Engineer: The target is the NADH-ubiquinone oxidoreductase 10.5 kDa subunit from Neurospora crassa.

Target sequence: MSGRFAFNKGLKEVRFLFCQTGEHSAATRSFLLRNYPAMKKDNPATPILIRDASGTLPKVYARFEFGKEKSQSLEGLSDQQIEETVSSLVKNNS

Starting antibody Fv: VH: QVQLVQSGAEVKKPGSSVKVSCKASGGEQFLYGTHWVRQAPGQGLEWIGRILTFNDNENYNQKFKGRATITADKSTSTAYMELSSLRSEDTAVYYCARDPFNKPPFGYYWGQGTLVTVSS VL: QIQLTQSPSSLSASVGDRVTITCSASSSVSSNYWYQQKPGKAPKAWIYYGKKLASGVPSRFSGSGSGTDYTLTISSLQPEDFATYYCQQYYDGVITFGGGTKVEIK

Computed backbone of the complex, before any changes:
Amino acid sequence: MSGRFAFNKGLKEVRFLFCQTGEHSAATRSFLLRNYPAMKKDNPATPILIRDASGTLPKVYARFEFGKEKSQSLEGLSDQQIEETVSSLVKNNS
Amino acid sequence: QVQLVQSGAEVKKPGSSVKVSCKASGGEQFLYGTHWVRQAPGQGLEWIGRILTFNDNENYNQKFKGRATITADKSTSTAYMELSSLRSEDTAVYYCARDPFNKPPFGYYWGQGTLVTVSS
Amino acid sequence: QIQLTQSPSSLSASVGDRVTITCSASSSVSSNYWYQQKPGKAPKAWIYYGKKLASGVPSRFSGSGSGTDYTLTISSLQPEDFATYYCQQYYDGVITFGGGTKVEIK
């Protein structure tokens, strides 16, 4: 099945970091609210970790097999730009 | 649309405990939090604590640490607040409020309130 | 924990008046919010991130401030604005409410 968020087979974990209350993380929280259900439905076996901490600027991490990890800042991005960034990160194997 | 329905009013004796429930219908089932806020008669708002459903992270007002326990049952979409060692000054209306994960953090969705009266 | 000093605790004003309510935190906060509460009702979100109006809030309301000091202003008070207003701030995952400002008709 082709989904908007079909994860790369080598992807072992996705981790979102953000501030639960900060305006700088608002777009990231909105993205997650809209897209988490589909991401989880399309990739039920892959952990999607949702990690908040006070003052934390928004960032997404993707951990792949063989110890590879990539990350991207989400600071200042619109909801759509976050969607494009996350989609690129989770579909590509480095 | 989220609706929050709380358990009914309670009359308790000093030294006992109360457990108030807050059942949610509608809305997001994973990315949310539940806050508990009380208001004594004629007084202001007092935040008790909250639980975030997606990582079970709990935070409490220091005043209530050791007496308040906030939990959530994800299978029934119900949050609970238990307050132990009750005293007369714990008489208040207790509200649950949904933290919808997005902004504002809470205040669009409140339960109807639960009056807890602590008297001998 | 952060202490919030909300000022004044009450005020009397006439329809059409400009009203200003202040909220000062003991240390810098990650975010600031305002709530309106009418008697017998749960509070409603009113202003978030210190400046943005919640859905349905009239444009005569505004919020400003940063760091430790925030204000809520009503440019021309209307009959439906008589209520108690609470500031609320987050710091390190912990929420503190101000003591409230009761706005009454003169």

Analyst: Every structure and binding outcome here is computed, and none is measured.

Engineer: Numbering each chain sequentially, with H: and L: for heavy and light and target residues unprefixed, sort methionine in place of H:Leu31 plus leucine in place of L:Ser31: stronger binder, weaker, or no change?

Analyst: Predicted to be far weaker. H:Leu31 sits against Leu32, Leu33, Tyr36 and Ile50, while L:Ser31 hydrogen-bonds to Thr21's backbone, which leucine's side chain cannot do. The mutant has no reliable pose, and neither mutation is isolated.

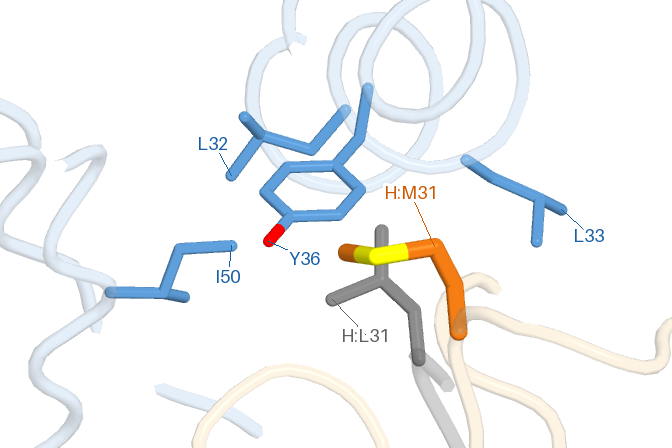
Methionine in place of H:Leu31 (old side chain gray, new orange), with target Leu32, Leu33, Tyr36 and Ile50 in blue. Only one of the repeated predictions is pictured each time, with dashes for its possible hydrogen bonds; a bond that most other predictions lack is treated as absent in the text.

Engineer: Classify threonine in place of H:Phe54, serine in place of H:Asn102, histidine in place of L:Tyr49 and arginine in place of L:Lys52.

Analyst: Strongly affinity-reducing in the prediction, with no dependable placement. The original residues contact Ile50, Leu33, Arg29 and Glu23 respectively, so several supports may fail together.

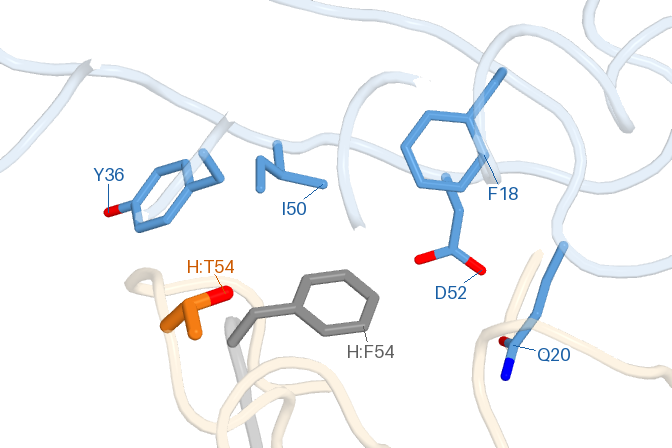
Threonine in place of H:Phe54, with Tyr36 and Ile50.

Engineer: Does alanine in place of H:Gly33 affect binding?

Analyst: It seems to: predicted binding weakens sharply, and the pose becomes uncertain. This CDR-H1 glycine has no consistent target contact, so contacts don't explain it.

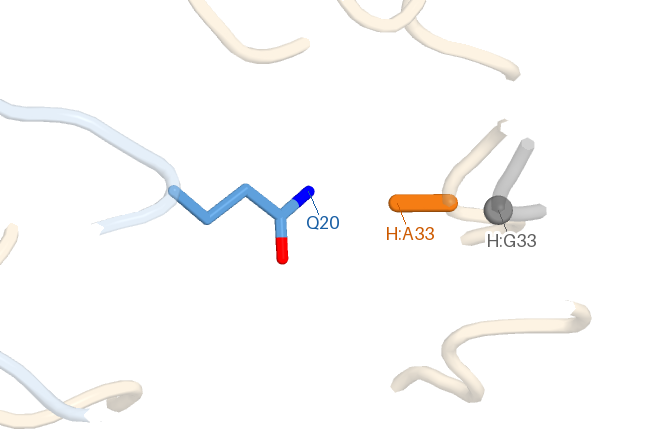
Alanine in place of H:Gly33, with Gln20.

Engineer: How does tyrosine in place of H:Asp99 look, with glutamate in place of H:Asn102?

Analyst: Very poor; modelled binding deteriorates, leaving no credible pose. The original CDR-H3 residues hydrogen-bond to Gln20 and rest against Ser30 and Leu33, where larger replacements may not fit.

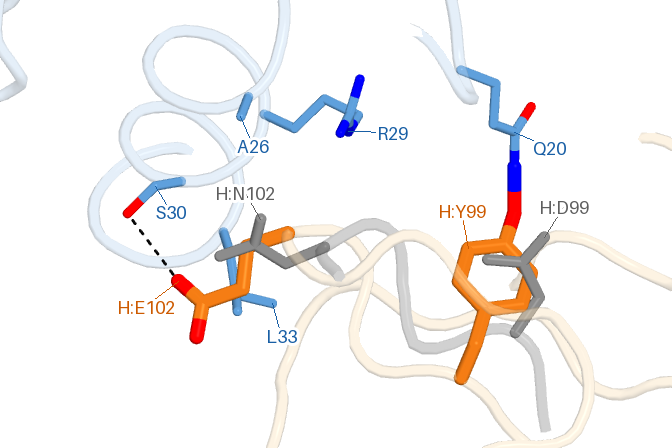
Tyrosine in place of H:Asp99 and glutamate in place of H:Asn102, with Gln20, Ser30 and Leu33.

Engineer: Is aspartate in place of both H:Asn102 and L:Tyr90 an improvement or a regression?

Analyst: A predicted improvement, and both carry forward. H:Asp102 still meets Ser30 and Leu33, while L:Asp90 keeps tyrosine's contact with Thr21 and adds a hydrogen bond. Carboxylate suits a hydroxyl partner, though either mutation could be responsible.

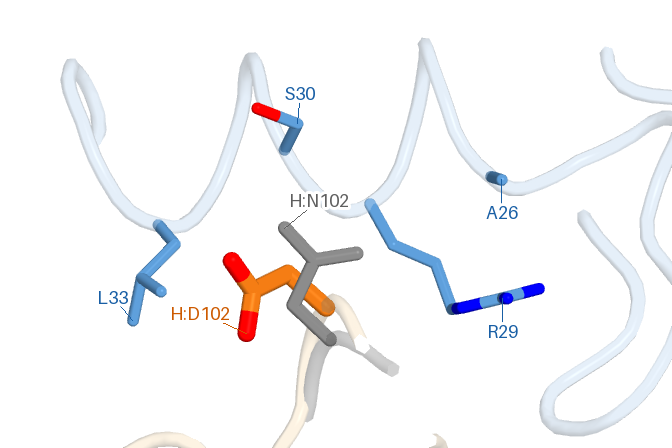
Aspartate in place of H:Asn102, with Arg29, Ser30 and Leu33.

Engineer: Is binding enhanced by alanine in place of H:Gly33, phenylalanine in place of H:Leu52, and asparagine in place of both L:Asp92 and L:Gly93?

Analyst: Yes, predicted binding is enhanced, and all four join the best design so far. Where leucine only grazes Asp52, H:Phe52 covers Phe18, Gln20, Ile50 and Asp52. L:Asn93 takes over hydrogen bonding to Ser54 from its neighbor. These gains may offset the alanine, unfavorable alone, or its new surroundings may accommodate it.

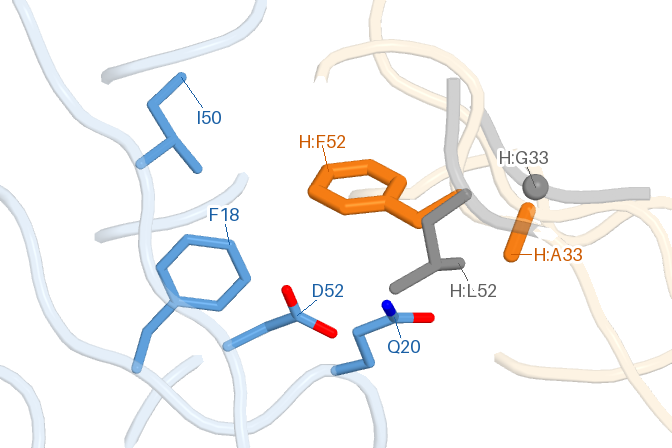
Phenylalanine in place of H:Leu52 and alanine in place of H:Gly33, with Phe18, Gln20, Ile50 and Asp52.

Engineer: Stronger, weaker or unchanged: glutamate in place of H:Phe30, valine in place of H:Leu31, aspartate in place of H:Phe101 and serine in place of H:Asp102?

Analyst: Computed to be far weaker, without a settled pose. H:Phe30 lies against Tyr36 and Pro37, and H:Phe101 against Phe18 and Arg29. Carboxylates probably cannot replace that aromatic packing.

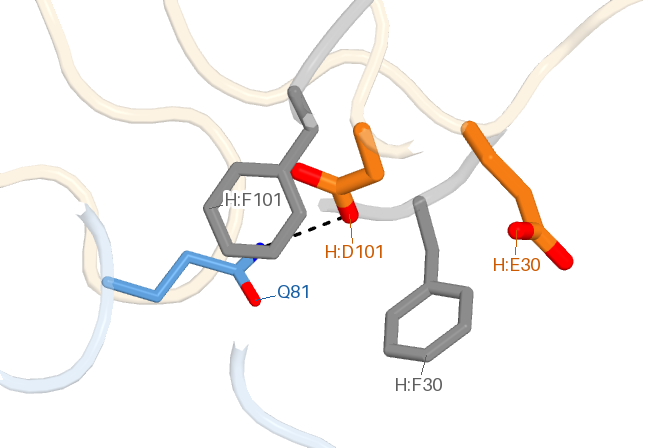
Aspartate in place of H:Phe101 and glutamate in place of H:Phe30, with Gln81, the old binder overlaid on the new pose.

Engineer: Classify isoleucine in place of H:Phe30 with leucine in place of H:Asp102.

Analyst: Affinity-reducing, by prediction. H:Ile30 keeps Pro37 but loses Tyr36, while H:Leu102 retains aspartate's contacts without its charge.

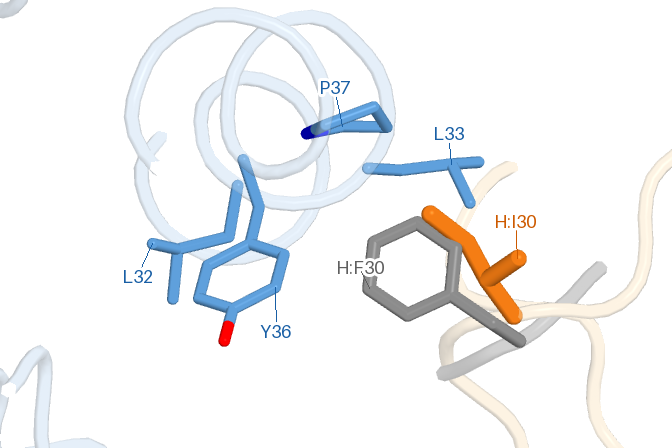
Isoleucine in place of H:Phe30, with Tyr36 and Pro37.

Engineer: Tell me whether isoleucine in place of both H:Phe30 and H:Asp102 affects binding.

Analyst: It seems to: modelled binding weakens. H:Ile30 reaches both Tyr36 and Pro37 here, but H:Ile102 loses Ser30 and H:Phe101 leaves Phe18.

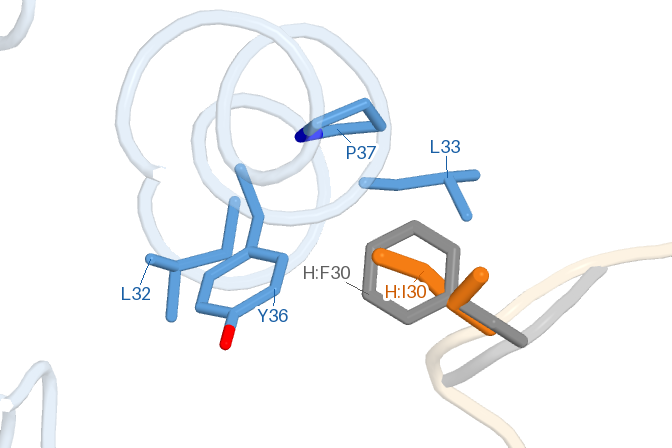
Isoleucine in place of H:Phe30, with Leu33, Tyr36 and Pro37.

Engineer: How does isoleucine in place of H:Phe30 look alone?

Analyst: Poor; expected binding deteriorates. It keeps Tyr36 and loses Pro37, while H:Phe52 loses Ile50. Every mutant with this isoleucine falls behind despite differing contacts, suggesting a flat ring fits better than a branched chain.

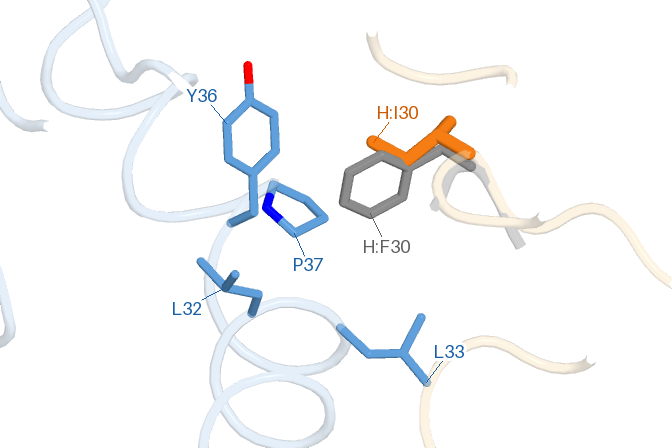
Isoleucine in place of H:Phe30, with Leu32, Tyr36 and Pro37.

Engineer: Is tyrosine in place of L:Asn93 an improvement or a regression?

Analyst: A large predicted regression. Tyrosine gains hydrogen bonds to Gln20, Asp52 and Ala53 but gives up those to Ser54, and H:Phe52 loses Phe18 and Ile50. Its bulk apparently disrupts more valuable contacts than it creates.

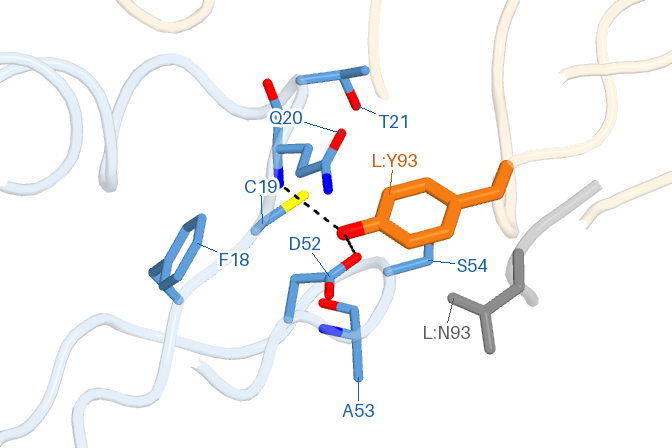
Tyrosine in place of L:Asn93, with Gln20, Asp52, Ala53 and Ser54.

Engineer: Is binding enhanced by tryptophan in place of H:Leu31?

Analyst: Yes, slightly, in the prediction, making this the best design so far. Leucine touches Leu32, Leu33 and Ile50; tryptophan lies against Leu33 and Tyr36. Its broad ring plausibly suits this hydrophobic helix face, though H:Phe30 loses Tyr36 and Pro37, perhaps limiting the gain.

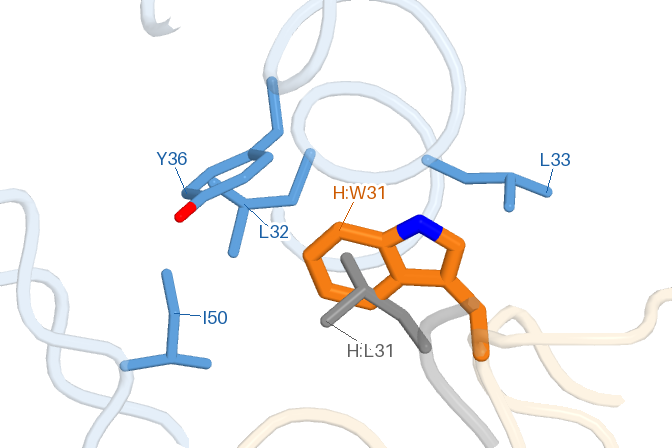
Tryptophan in place of H:Leu31, with Leu33 and Tyr36.

Engineer: Stronger, weaker or unchanged: leucine in place of both H:Trp31 and H:Asp102, tyrosine in place of H:Phe54 and asparagine in place of H:Pro100?

Analyst: Weaker, as modelled. H:Tyr54 adds hydrogen bonds to Gln20 and Asp52, but H:Asn55 loses its bond to Asp52. Backbone bonds from H:Pro100 to Gln20 and H:Phe101 to Arg29 also disappear, possibly because CDR-H3 changes shape.

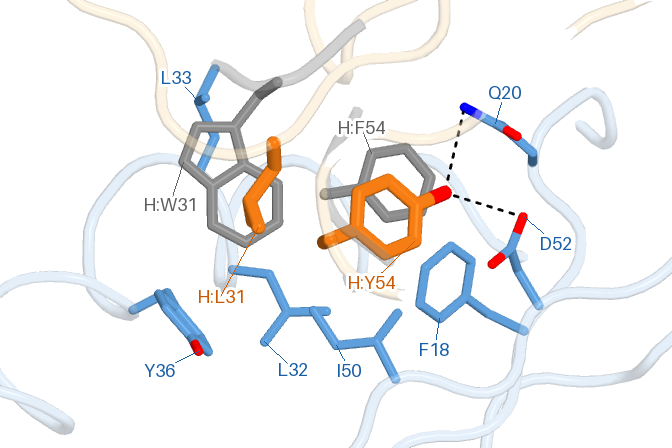
Leucine in place of H:Trp31 and tyrosine in place of H:Phe54, with Gln20, Tyr36, Ile50 and Asp52.

Engineer: Classify histidine in place of both H:Phe101 and L:Tyr49.

Analyst: Predicted to be strongly affinity-reducing. Both original residues hydrogen-bond to Arg29. The mutant docks differently, with H:His101 against Arg51 and Ala53 and L:His49 at Glu13 and Arg63, suggesting that one or both larger rings anchor the pose.

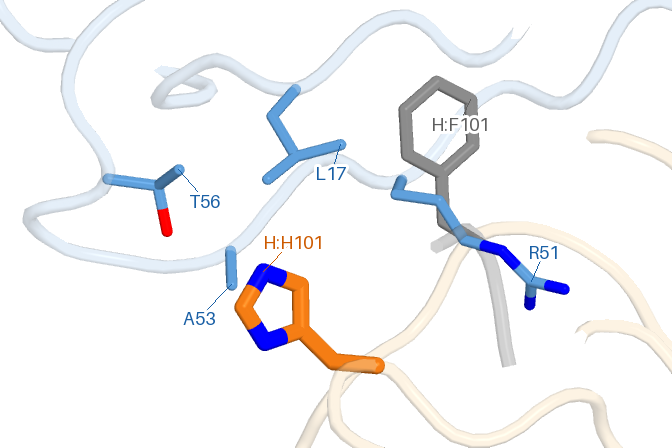
Histidine in place of H:Phe101, with Arg51 and Ala53, the old binder overlaid on the new pose.

Engineer: Does binding change with alanine in place of H:Asn57, asparagine in place of H:Pro100, leucine in place of H:Asp102 and isoleucine in place of L:Asn32?

Analyst: It seems to: computed binding weakens greatly, with no trustworthy pose. H:Asn57 and L:Asn32 hardly engage the target, so disturbed CDR-H3 contacts with Gln20, Ser30 and Leu33 are a plausible cause.

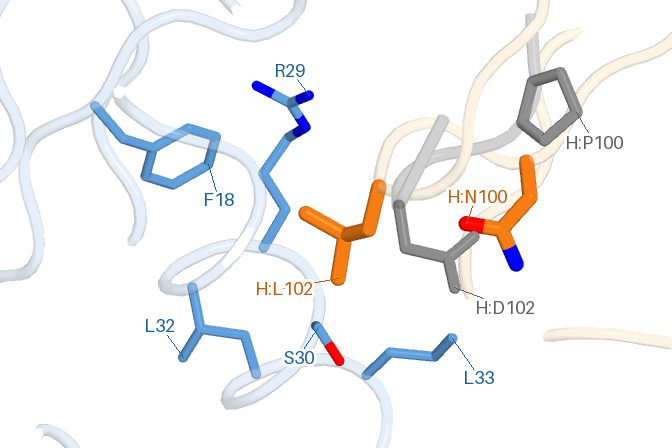
Leucine in place of H:Asp102 and asparagine in place of H:Pro100, with Arg29, Ser30 and Leu33.

Engineer: How does leucine in place of H:Asp102 look with serine in place of L:Tyr91?

Analyst: Very poor; predicted binding deteriorates. H:Leu102 trades Ser30 and Leu33 for Arg29, while H:Phe101 loses Arg29 and Phe18, suggesting a shifted loop. L:Ser91, like the tyrosine, only brushes Ser54.

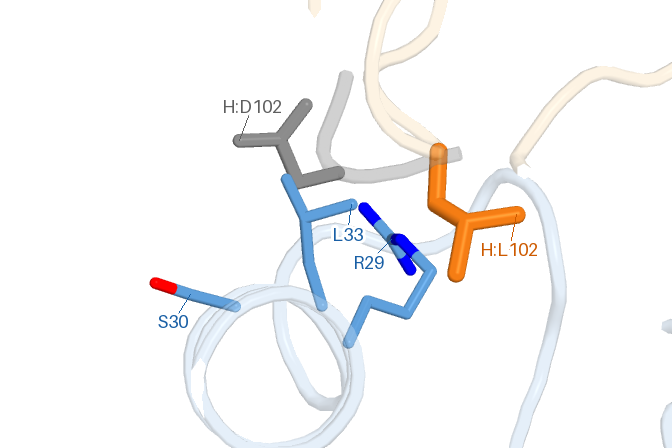
Leucine in place of H:Asp102, with Arg29, Ser30 and Leu33.

Engineer: Is histidine in place of L:Ser31 an improvement or a regression?

Analyst: A predicted regression. Serine's hydrogen bond to Thr21 gives way to one with His24, and L:Lys51 loses its salt bridge to Glu23. A small hydroxyl seems to fit better.

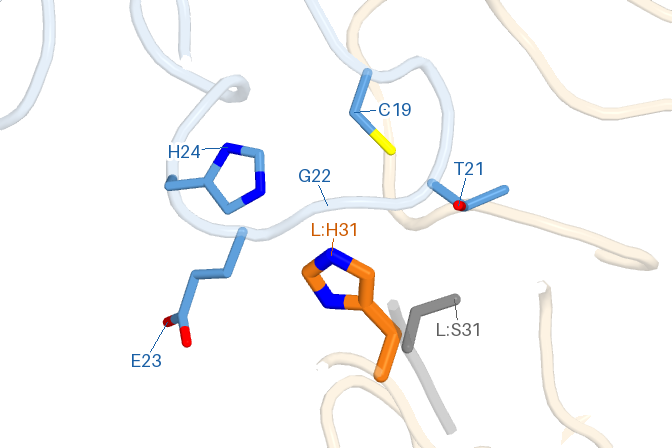
Histidine in place of L:Ser31, with Thr21, Glu23 and His24.

Engineer: Is binding enhanced by leucine in place of H:Trp31 and serine in place of H:Asp102?

Analyst: No, predicted binding is essentially unaltered, so neither is kept. H:Ser102 scarcely reaches Leu33, and H:Phe101 loses its Arg29 bond. H:Leu31 regains Leu32 and Ile50, and H:Phe30 regains Tyr36, perhaps compensating.

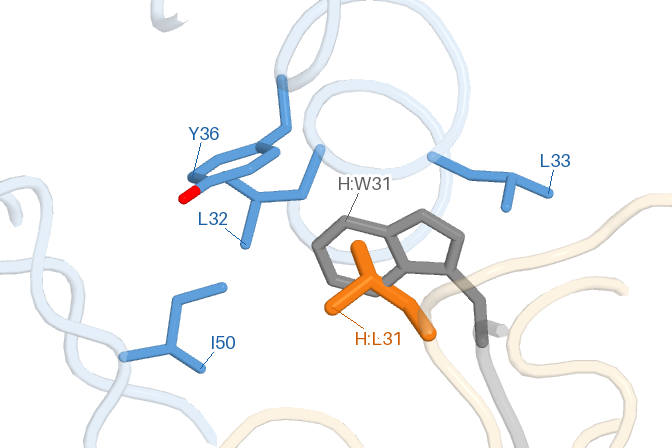
Leucine in place of H:Trp31, with Leu32, Leu33 and Ile50.

Engineer: Sort tyrosine in place of H:Phe101 with isoleucine in place of L:Asp90: stronger, weaker or unchanged?

Analyst: Far weaker by prediction, with no convincing placement. Tyrosine may push a hydroxyl into the nonpolar surroundings of Phe18 and Leu32, and isoleucine cannot reproduce aspartate's hydrogen bonds to Thr21 and Ser54. Either could be responsible.

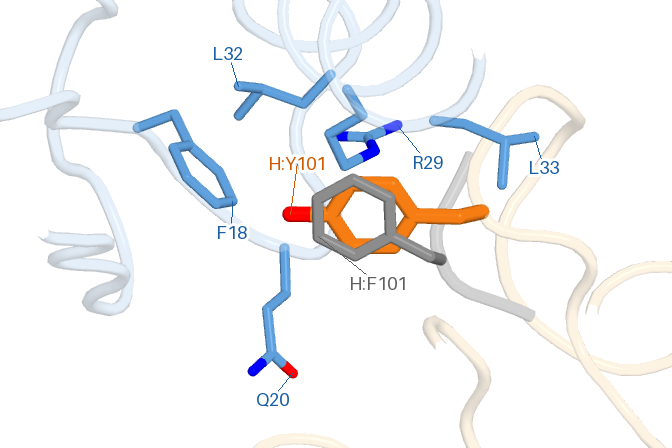
Tyrosine in place of H:Phe101, with Phe18, Arg29 and Leu32.

Engineer: Which design is best overall?

Analyst: The one carrying H:Trp31, H:Ala33, H:Phe52, H:Asp102, L:Asp90, L:Asn92 and L:Asn93. It is predicted to bind far better than the start, with moderate confidence in its interface.

Its sequence: VH: QVQLVQSGAEVKKPGSSVKVSCKASGGEQFWYATHWVRQAPGQGLEWIGRIFTFNDNENYNQKFKGRATITADKSTSTAYMELSSLRSEDTAVYYCARDPFDKPPFGYYWGQGTLVTVSS VL: QIQLTQSPSSLSASVGDRVTITCSASSSVSSNYWYQQKPGKAPKAWIYYGKKLASGVPSRFSGSGSGTDYTLTISSLQPEDFATYYCQQDYNNVITFGGGTKVEIK

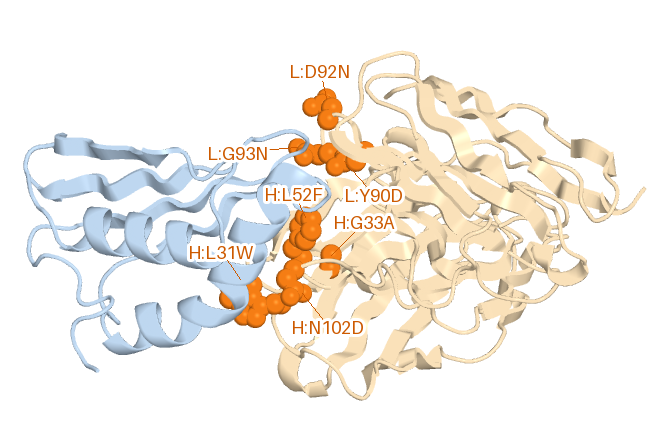
The whole complex, target pale blue and binder pale orange, with side chains differing from the start as orange spheres.

Engineer: What does this target want from a binder?

Analyst: The predictions favor heavy-chain aromatics over its hydrophobic patch and the adjoining surface: H:Phe101 against Phe18, Arg29 and Leu32, H:Phe54 on Ile50, and H:Phe52 beside Gln20 and Asp52. H:Trp31, on Leu33 and Tyr36, has a slight edge over leucine, and H:Phe30 beats isoleucine.

On the light chain they favor polar partners: L:Ser31, L:Tyr33 and L:Asp90 for Thr21, L:Asn93 for Ser54, L:Tyr49 for Arg29, and positively charged L:Lys51 and L:Lys52 for Glu23.

They disfavor bulky replacements for L:Ser31 or L:Asn93, even when new contacts form. Replacing H:Pro100 or H:Phe101, or making H:Asp102 hydrophobic, also looks unfavorable, though that evidence comes only from combined mutations.